A binder for this site has to cover exposed nonpolar side chains on the target's helices and loops while accommodating the polar groups scattered among them. The target is a type II secretion system protein GspE N-terminal domain-containing protein from unclassified Nitrospirota. Every structure and outcome here is a computational prediction, untested by experiment.

The target sequence, possibly a single domain of the protein: MLFGEFLIKRGVATEEQIVKALDEQKKIRLPLGTVAVTNHFLSIKDVYAVLNRQVEDPEKKFGEIALELGLLTEQELDKIIELQYEKNPNIGEILVRRGVLNKERLFEELNAFVRIKGAVLSE

The starting design, a 71-residue minibinder: SNMSVETIIRLIKKNPEAQEAVKIIKKLYIEAVKEFKKKGFDIKKFENILNIIEQLLEPLIALVKQEKEKQ

Predicted starting complex, target first:
């Protein structure tokens, strides 16, 4: 059971609120180039080169162009995508931001969710 | 944001990639102004320059935040 589904079952959030929070999570994902620069996979000059090329091929993704220009290997791109995912704000943070619940209630629901999953209890 | 302009400038000076981002953004800003002032101004070219500036601001901000946390 996902945390969003748990919150719906608990009556804390509606399905519509969860769907909107998930959509916002996708929108606020850090750009691939930002993750690449801050983790030392690309320089700013490399990002600029990709962005310039993307003007000519606007339907191509940043990662595709970086591979085509030889600025990243496939393995490096996979690692950057993994880091991008890890740095995304979790759905709980977004729900607080949207006013669905406050930080105190989020903490209580996270604790309840962990206990129900049984992961802590099955040591 | 919580940081003063002076603090931001100091943090940029400590981070070579942040300095490079500022250098490129300044160059692009000058190009955008020149394009805007042309007779026969190319709106697509102007919009593309501004879009690249916007996309470079994100890694710049991230580098400044990273520098603040490390220093």
């Amino acid at each position: 059971m996902l945390f969003g589904e748990f919150l719906i079952k608990r009556g804390v959030a509606t399905e519509e609120q969860i769907v909107k929070a998930l959509d916002e999570q996708k929108k606020i994902r850090l750009p691939l180039g930002t993750v690449a620069v801050t983790n030392h996979f690309l320089s700013i000059k490399d990002v600029y080169a990709v962005l310039n090329r993307q003007v000519e091929d606007p339907e191509k993704k940043f990662g595709e162009i970086a591979l085509e220009l030889g600025l990243l290997t496939e393995q490096e791109l996979d690692k950057i995508i993994e880091l991008q995912y890890e740095k995304n704000p979790n759905i709980g943070e977004i729900l607080v931001r949207r006013g669905v619940l406050n930080k105190e209630r989020l903490f209580e629901e996270l604790n309840a969710f962990v206990r129900i999953k049984g992961a802590v209890l099955s040591e | 944001s919580n940081m003063s302009v002076e603090t931001i400038i100091r943090l940029i000076k400590k981070n070579p990639e942040a300095q490079e981002a500022v250098k490129i953004i300044k160059k692009l800003y000058i190009e955008a102004v020149k394009e805007f002032k042309k007779k026969g101004f190319d709106i697509k070219k102007f919009e593309n320059i501004l879009n690249i500036i916007e996309q470079l601001l994100e890694p710049l901000i991230a580098l400044v935040k990273q520098e603040k946390e490390k220093q």

Each step makes one or more swaps in the incumbent, the best binder so far, and is compared with it.

## Step 1: positions 20 and 48

Binder Glu20 rests against target Ile44 and Lys45, and binder Asn48 against target Val55. Is Glu20Leu/Asn48Trp predicted to bind worse than the incumbent?

Yes, worse, so the starting design stays. Both new side chains keep the old partners and find no others. Losing a negative charge beside target Lys45 may hurt, as may tryptophan's bulk, but the effects cannot be separated.

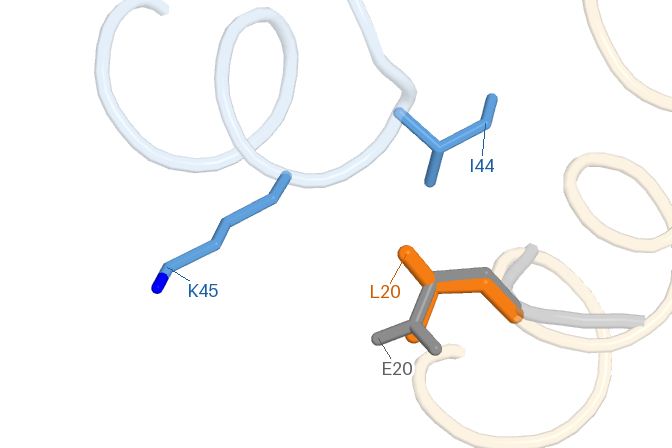
Glu20Leu beside target Ile44 and Lys45, with the old side chain gray, the new one orange and target residues blue, as in all close-ups. Here and below, any dashes link polar atoms that lie close in one sampled model; the description keeps to bonds found in a majority of the models.

## Step 2: position 48

Binder Asn48, on helix 3, touches target Val55. Is Asn48Ala likely to gain or lose affinity?

Likely neither, and the swap is set aside. Alanine still reaches target Val55, suggesting that the asparagine's amide adds little against this nonpolar neighbor.

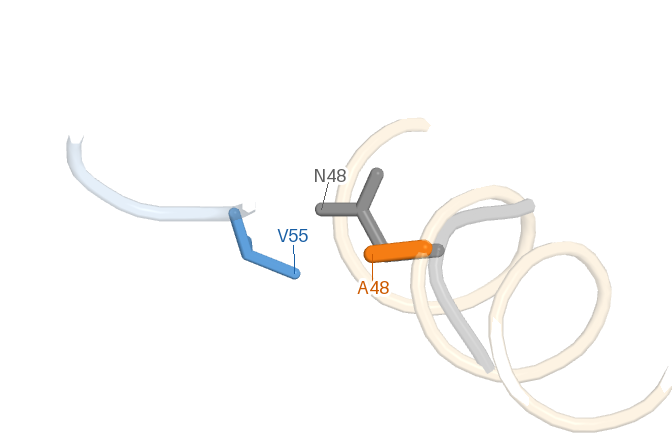
Asn48Ala beside target Val55.

## Step 3: position 17

Binder Glu17, on helix 2, lies against target Ser43 and hydrogen-bonds to the backbone of target Ile44. Should Glu17Gln be prioritized when choosing binders to make?

There is no particular reason to, since predicted binding is about the same. Glutamine keeps both interactions, so a neutral hydrogen-bond acceptor apparently serves as well as a charged one. The incumbent keeps Glu17.

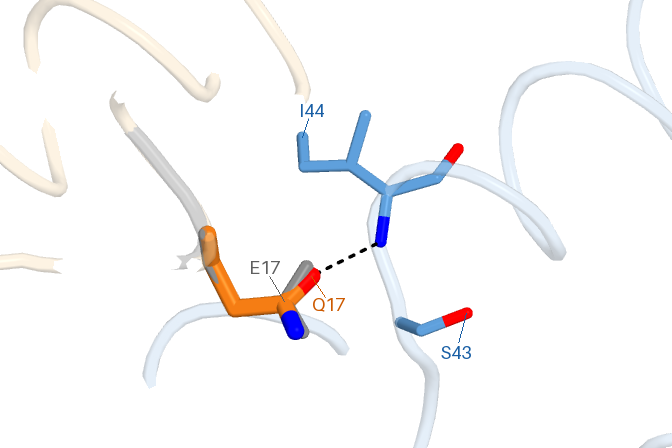
Glu17Gln beside target Ser43 and Ile44.

## Step 4: position 66

Binder Gln66, on helix 3, leans on target Thr38 and hydrogen-bonds to its backbone. Would Gln66His count as an affinity-maturing change?

No, it sharply erodes predicted affinity and is dropped. Histidine makes no lasting contact with the target. Its shorter, stiffer side chain probably cannot place a hydrogen-bonding group where glutamine does.

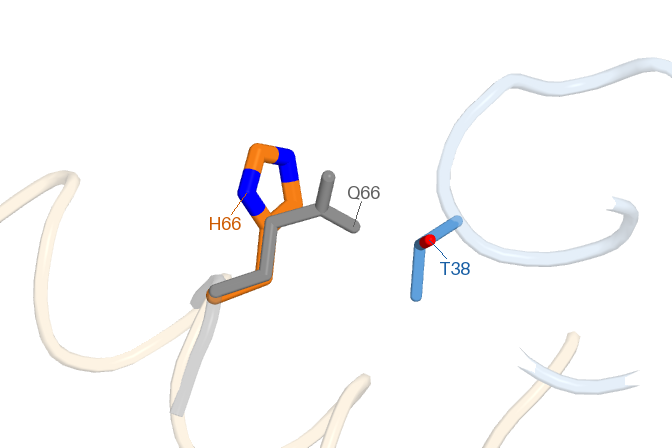
Gln66His beside target Thr38.

## Step 5: positions 17 and 56

Binder Glu17 engages target Ser43 and the Ile44 backbone, while binder Leu56 sits against target Leu51. Is Glu17Arg/Leu56Phe predicted to bind worse than the incumbent?

Yes, far worse, and the pair is discarded. The binder has no reliable placement, so its new contacts are unknown. Arginine's side chain cannot replace glutamate as an acceptor, and phenylalanine may crowd a space suited to leucine. Either could be responsible.

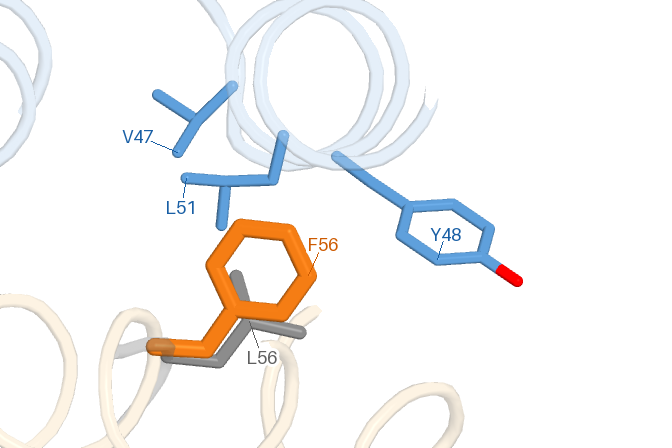
Leu56Phe, laid onto the earlier design's pose, with target Val47, Tyr48 and Leu51.

## Step 6: position 28

Binder Leu28, on helix 2, meets target Tyr48. Is Leu28Gly likely to gain or lose affinity?

Likely to lose it, so leucine stays. Glycine no longer holds any contact with the target. The loss plausibly comes from uncovering part of the tyrosine, and glycine may also loosen the binder's helix.

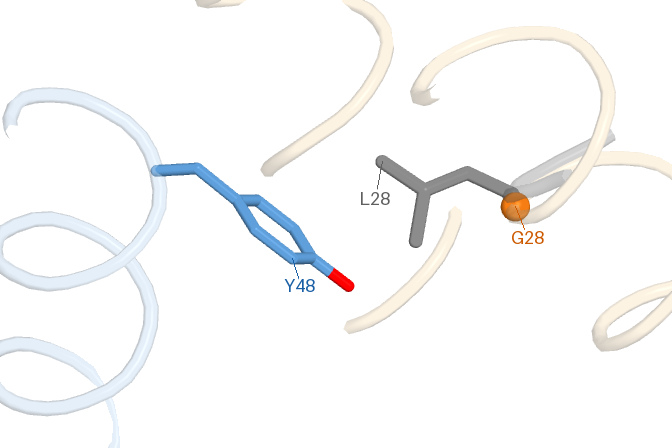
Leu28Gly beside target Tyr48.

## Step 7: position 59

Binder Pro59, within helix 3, nestles against target Thr34 and Ile44. Does Pro59Gln deserve priority?

No, deprioritize it, because predicted binding falls steeply. The variant settles into no trustworthy arrangement with the target. A likely explanation is that this close approach leaves little room for a long side chain with a polar tip.

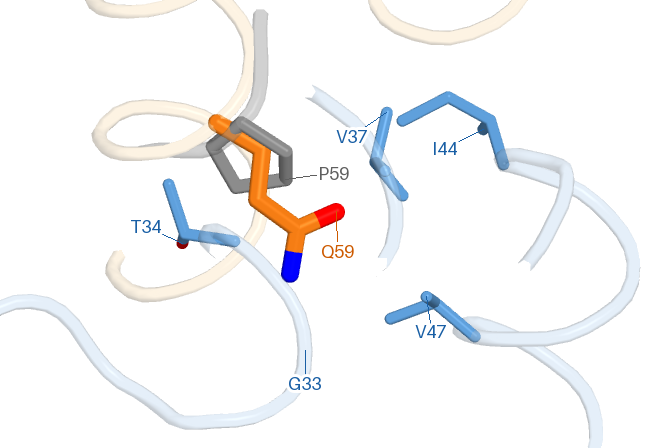
Pro59Gln among target Gly33, Thr34, Val37, Ile44 and Val47.

## Step 8: positions 21 and 28

Binder Ala21 touches target Ile44, and binder Leu28 touches target Tyr48. Would Ala21Lys/Leu28Ile mature affinity?

No, predicted affinity drops greatly, and neither swap is kept. The binder's position becomes too uncertain to read contacts. Lysine puts length and charge where a methyl group meets a nonpolar surface, which makes it the likelier suspect, but isoleucine's different branching could contribute.

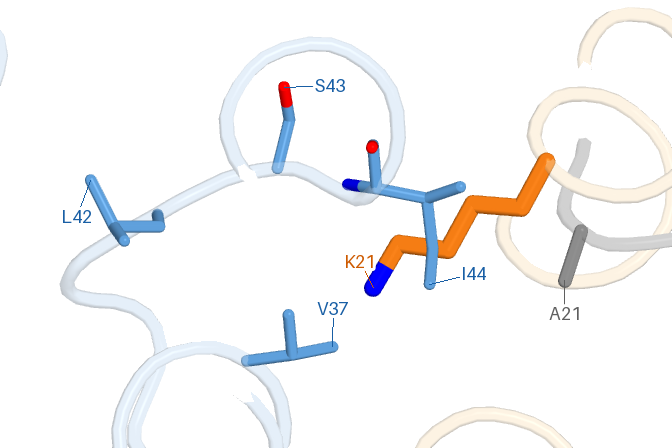
Ala21Lys, laid onto the earlier design's pose, with target Val37, Leu42, Ser43 and Ile44.

## Step 9: positions 28 and 63

Binder Leu28 lies on target Tyr48, while binder Leu63 covers target Val37 and Ile44. Is Leu28Phe/Leu63Glu expected to bind worse than the incumbent?

Yes, much worse, and the incumbent stands. No dependable binding geometry emerges. Pressing a carboxylate against valine and isoleucine would strip it of water without supplying a polar partner, though this pair cannot exclude a cost from the phenylalanine.

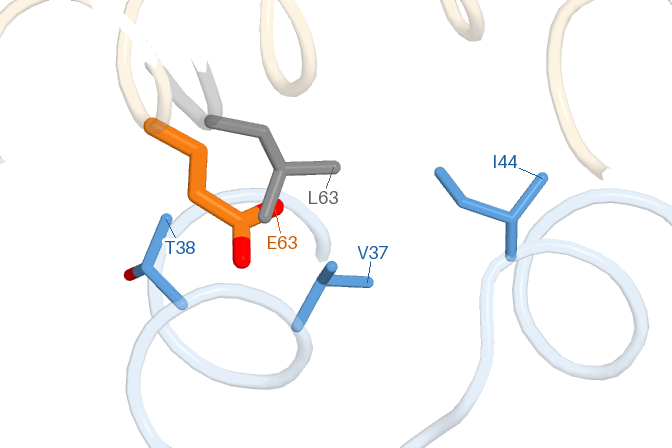
Leu63Glu, laid onto the earlier design's pose, with target Val37, Thr38 and Ile44.

## Step 10: position 58

Binder Glu58, on helix 3, touches Pro31 in a target loop. Is Glu58Asp likely to gain or lose affinity?

Likely neither, so it is not adopted. Aspartate keeps the contact with target Pro31. Proline offers no charge to pair with, which may be why the two acids perform alike.

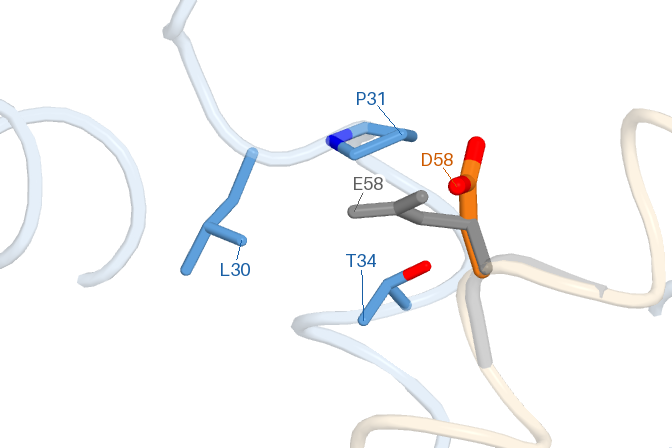
Glu58Asp near target Leu30, Pro31 and Thr34.

## Step 11: positions 17 and 66

Binder Glu17 touches target Ser43 and hydrogen-bonds to the target's backbone at Ile44. Binder Gln66 both touches and hydrogen-bonds to target Thr38. Should Glu17His/Gln66Tyr be prioritized?

No, predicted binding falls a long way, and both swaps are dropped. The complex cannot be modelled with confidence. Rigid rings may fail to reproduce the backbone hydrogen bonds, as step 4 suggests for position 66, but the blame cannot be divided.

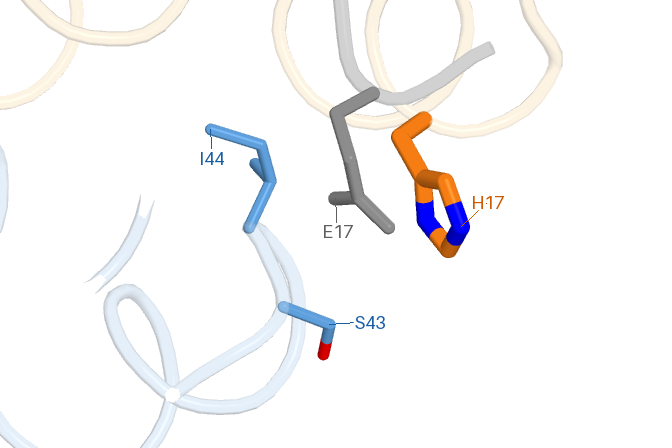
Glu17His beside target Ser43 and Ile44.

## Step 12: position 39

Binder Lys39 sits in a loop and has no persistent contact with the target. Would Lys39Glu be an affinity-maturing change?

No, predicted affinity stays flat, and lysine remains. Glutamate also stays clear of the target, so this charge reversal is probably too distant to matter.

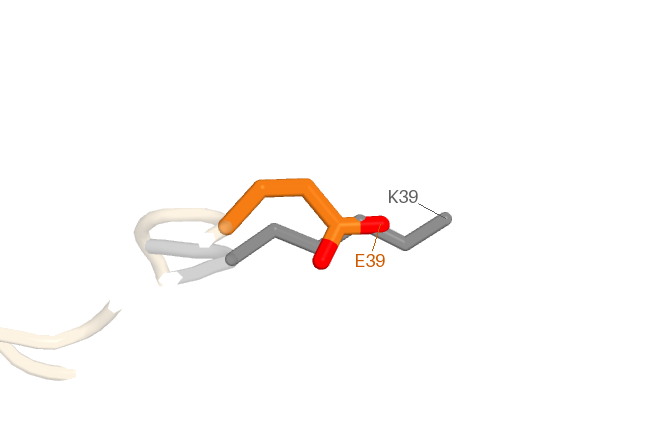
Lys39Glu, with no target residue close enough to be drawn.

## Step 13: position 63

Binder Leu63, on helix 3, sits against target Val37 and Ile44. Is Leu63Lys predicted to bind worse than the incumbent?

Yes, far worse, so leucine is retained. The binder again lacks a credible placement, this time from a single swap. Together with step 9, this suggests that the nonpolar patch tolerates neither sign of charge.

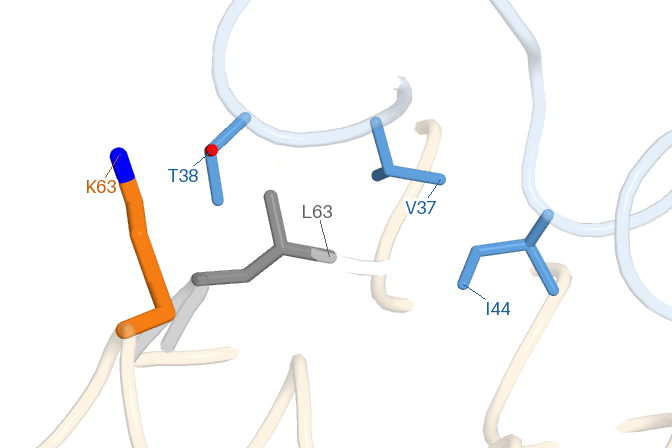
Leu63Lys, laid onto the earlier design's pose, with target Val37, Thr38 and Ile44.

## Step 14: position 58

Binder Glu58 has target Pro31 as its partner. Is Glu58Ile likely to gain or lose affinity?

Likely to gain it, and this variant becomes the incumbent. Isoleucine keeps target Pro31 and also reaches target Thr34. Its branched hydrocarbon probably fits the proline ring and the threonine methyl better than either acid does.

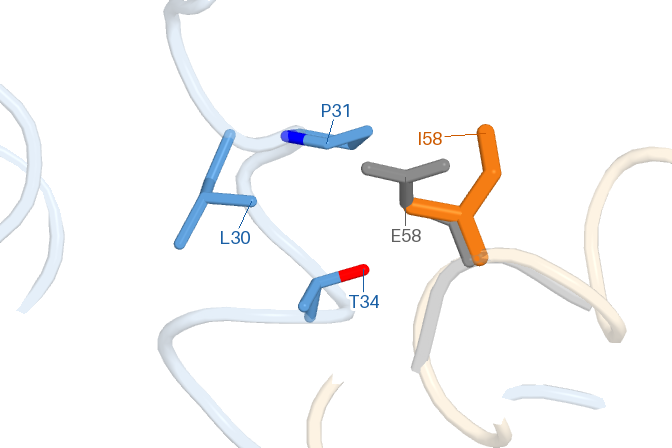
Glu58Ile near target Leu30, Pro31 and Thr34.

## Step 15: position 17

In the incumbent, now carrying Ile58, binder Glu17 still meets target Ser43 and the Ile44 backbone. Does Glu17Gln merit priority in this background?

Not particularly, as predicted binding is essentially unchanged, and Glu17 stays. Glutamine preserves the contact and the hydrogen bond, as in step 3, again suggesting that the charge is dispensable.

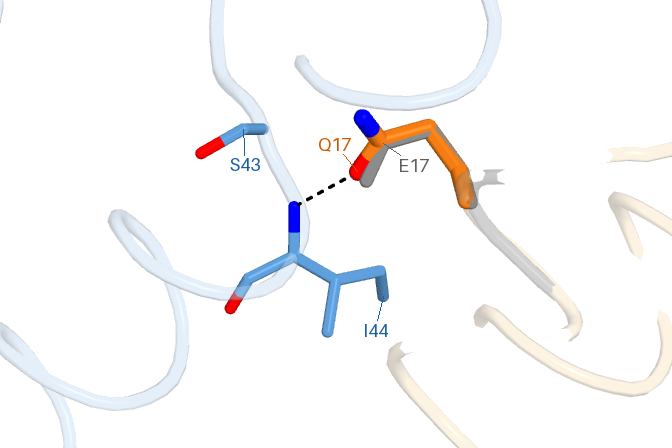
Glu17Gln next to target Ser43 and Ile44.

## Step 16: positions 51 and 59

Binder Asn51, on helix 3, has no regular target partner, while binder Pro59 touches target Thr34 and Ile44. Would Asn51Tyr/Pro59Ala mature affinity?

Yes, predicted affinity improves, and both swaps join Ile58 in the new incumbent. Binder Tyr51 hydrogen-bonds to target Gln54 and lies against target Val55. Binder Ala59 keeps target Thr34 but loses Ile44, and binder Leu63 gains target Thr38.

Tyrosine plausibly extends the interface, while alanine, small enough to fit where glutamine apparently does not, may let the helix settle. Neither swap is tested alone, so the credit belongs to the pair.

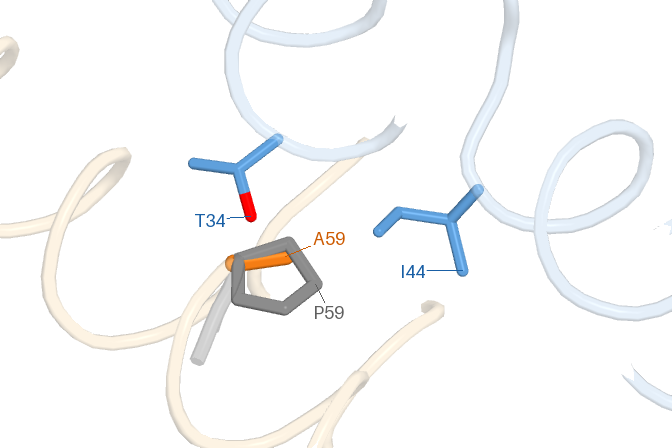
Pro59Ala beside target Thr34 and Ile44.

## What the target wants

The best design overall is Asn51Tyr/Glu58Ile/Pro59Ala, predicted to bind far better than the start, with a confidently modelled interface.

Its sequence: SNMSVETIIRLIKKNPEAQEAVKIIKKLYIEAVKEFKKKGFDIKKFENILYIIEQLLIALIALVKQEKEKQ

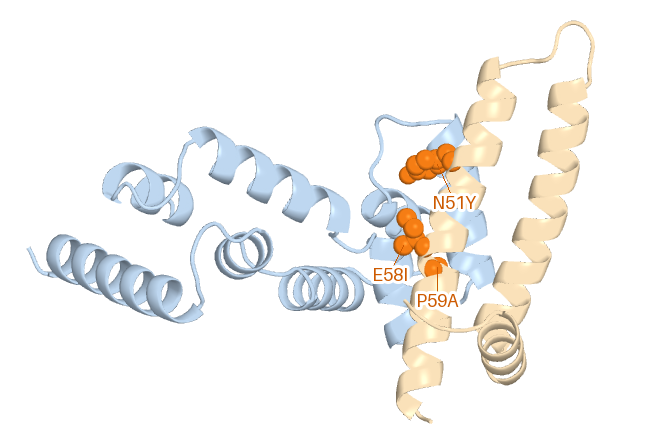
The final complex, with the target pale blue, the binder pale orange and the side chains that differ from the start shown as orange spheres.

The predictions favor nonpolar coverage from binder helices 2 and 3. Binder Leu63 suits target Val37 and Ile44, binder Leu28 suits target Tyr48, and binder Ile58 suits target Pro31 and Thr34. Position 59 appears to need a small side chain, as may position 21, although the evidence there comes from a paired swap. Binder Ile24, Ile52, Gln55 and Leu56 complete the packing around target Tyr48 and Leu51, but none is varied alone.

Among the polar contacts, the predictions favor glutamate or glutamine at binder position 17 and glutamine at 66, each reaching the target's backbone. Tyrosine at 51, alongside Ala59, adds a hydrogen bond to target Gln54. Binder Glu20 is a cautious choice to keep beside target Lys45, while alanine at 48 and glutamate at 39 make little difference.

The predictions argue against charge at binder position 63, a long polar side chain at 59, glycine at 28 and a ring in place of Gln66. Large replacements at 17, 21 and 56 also warrant caution, though they fare badly only in combinations that leave their individual effects unknown.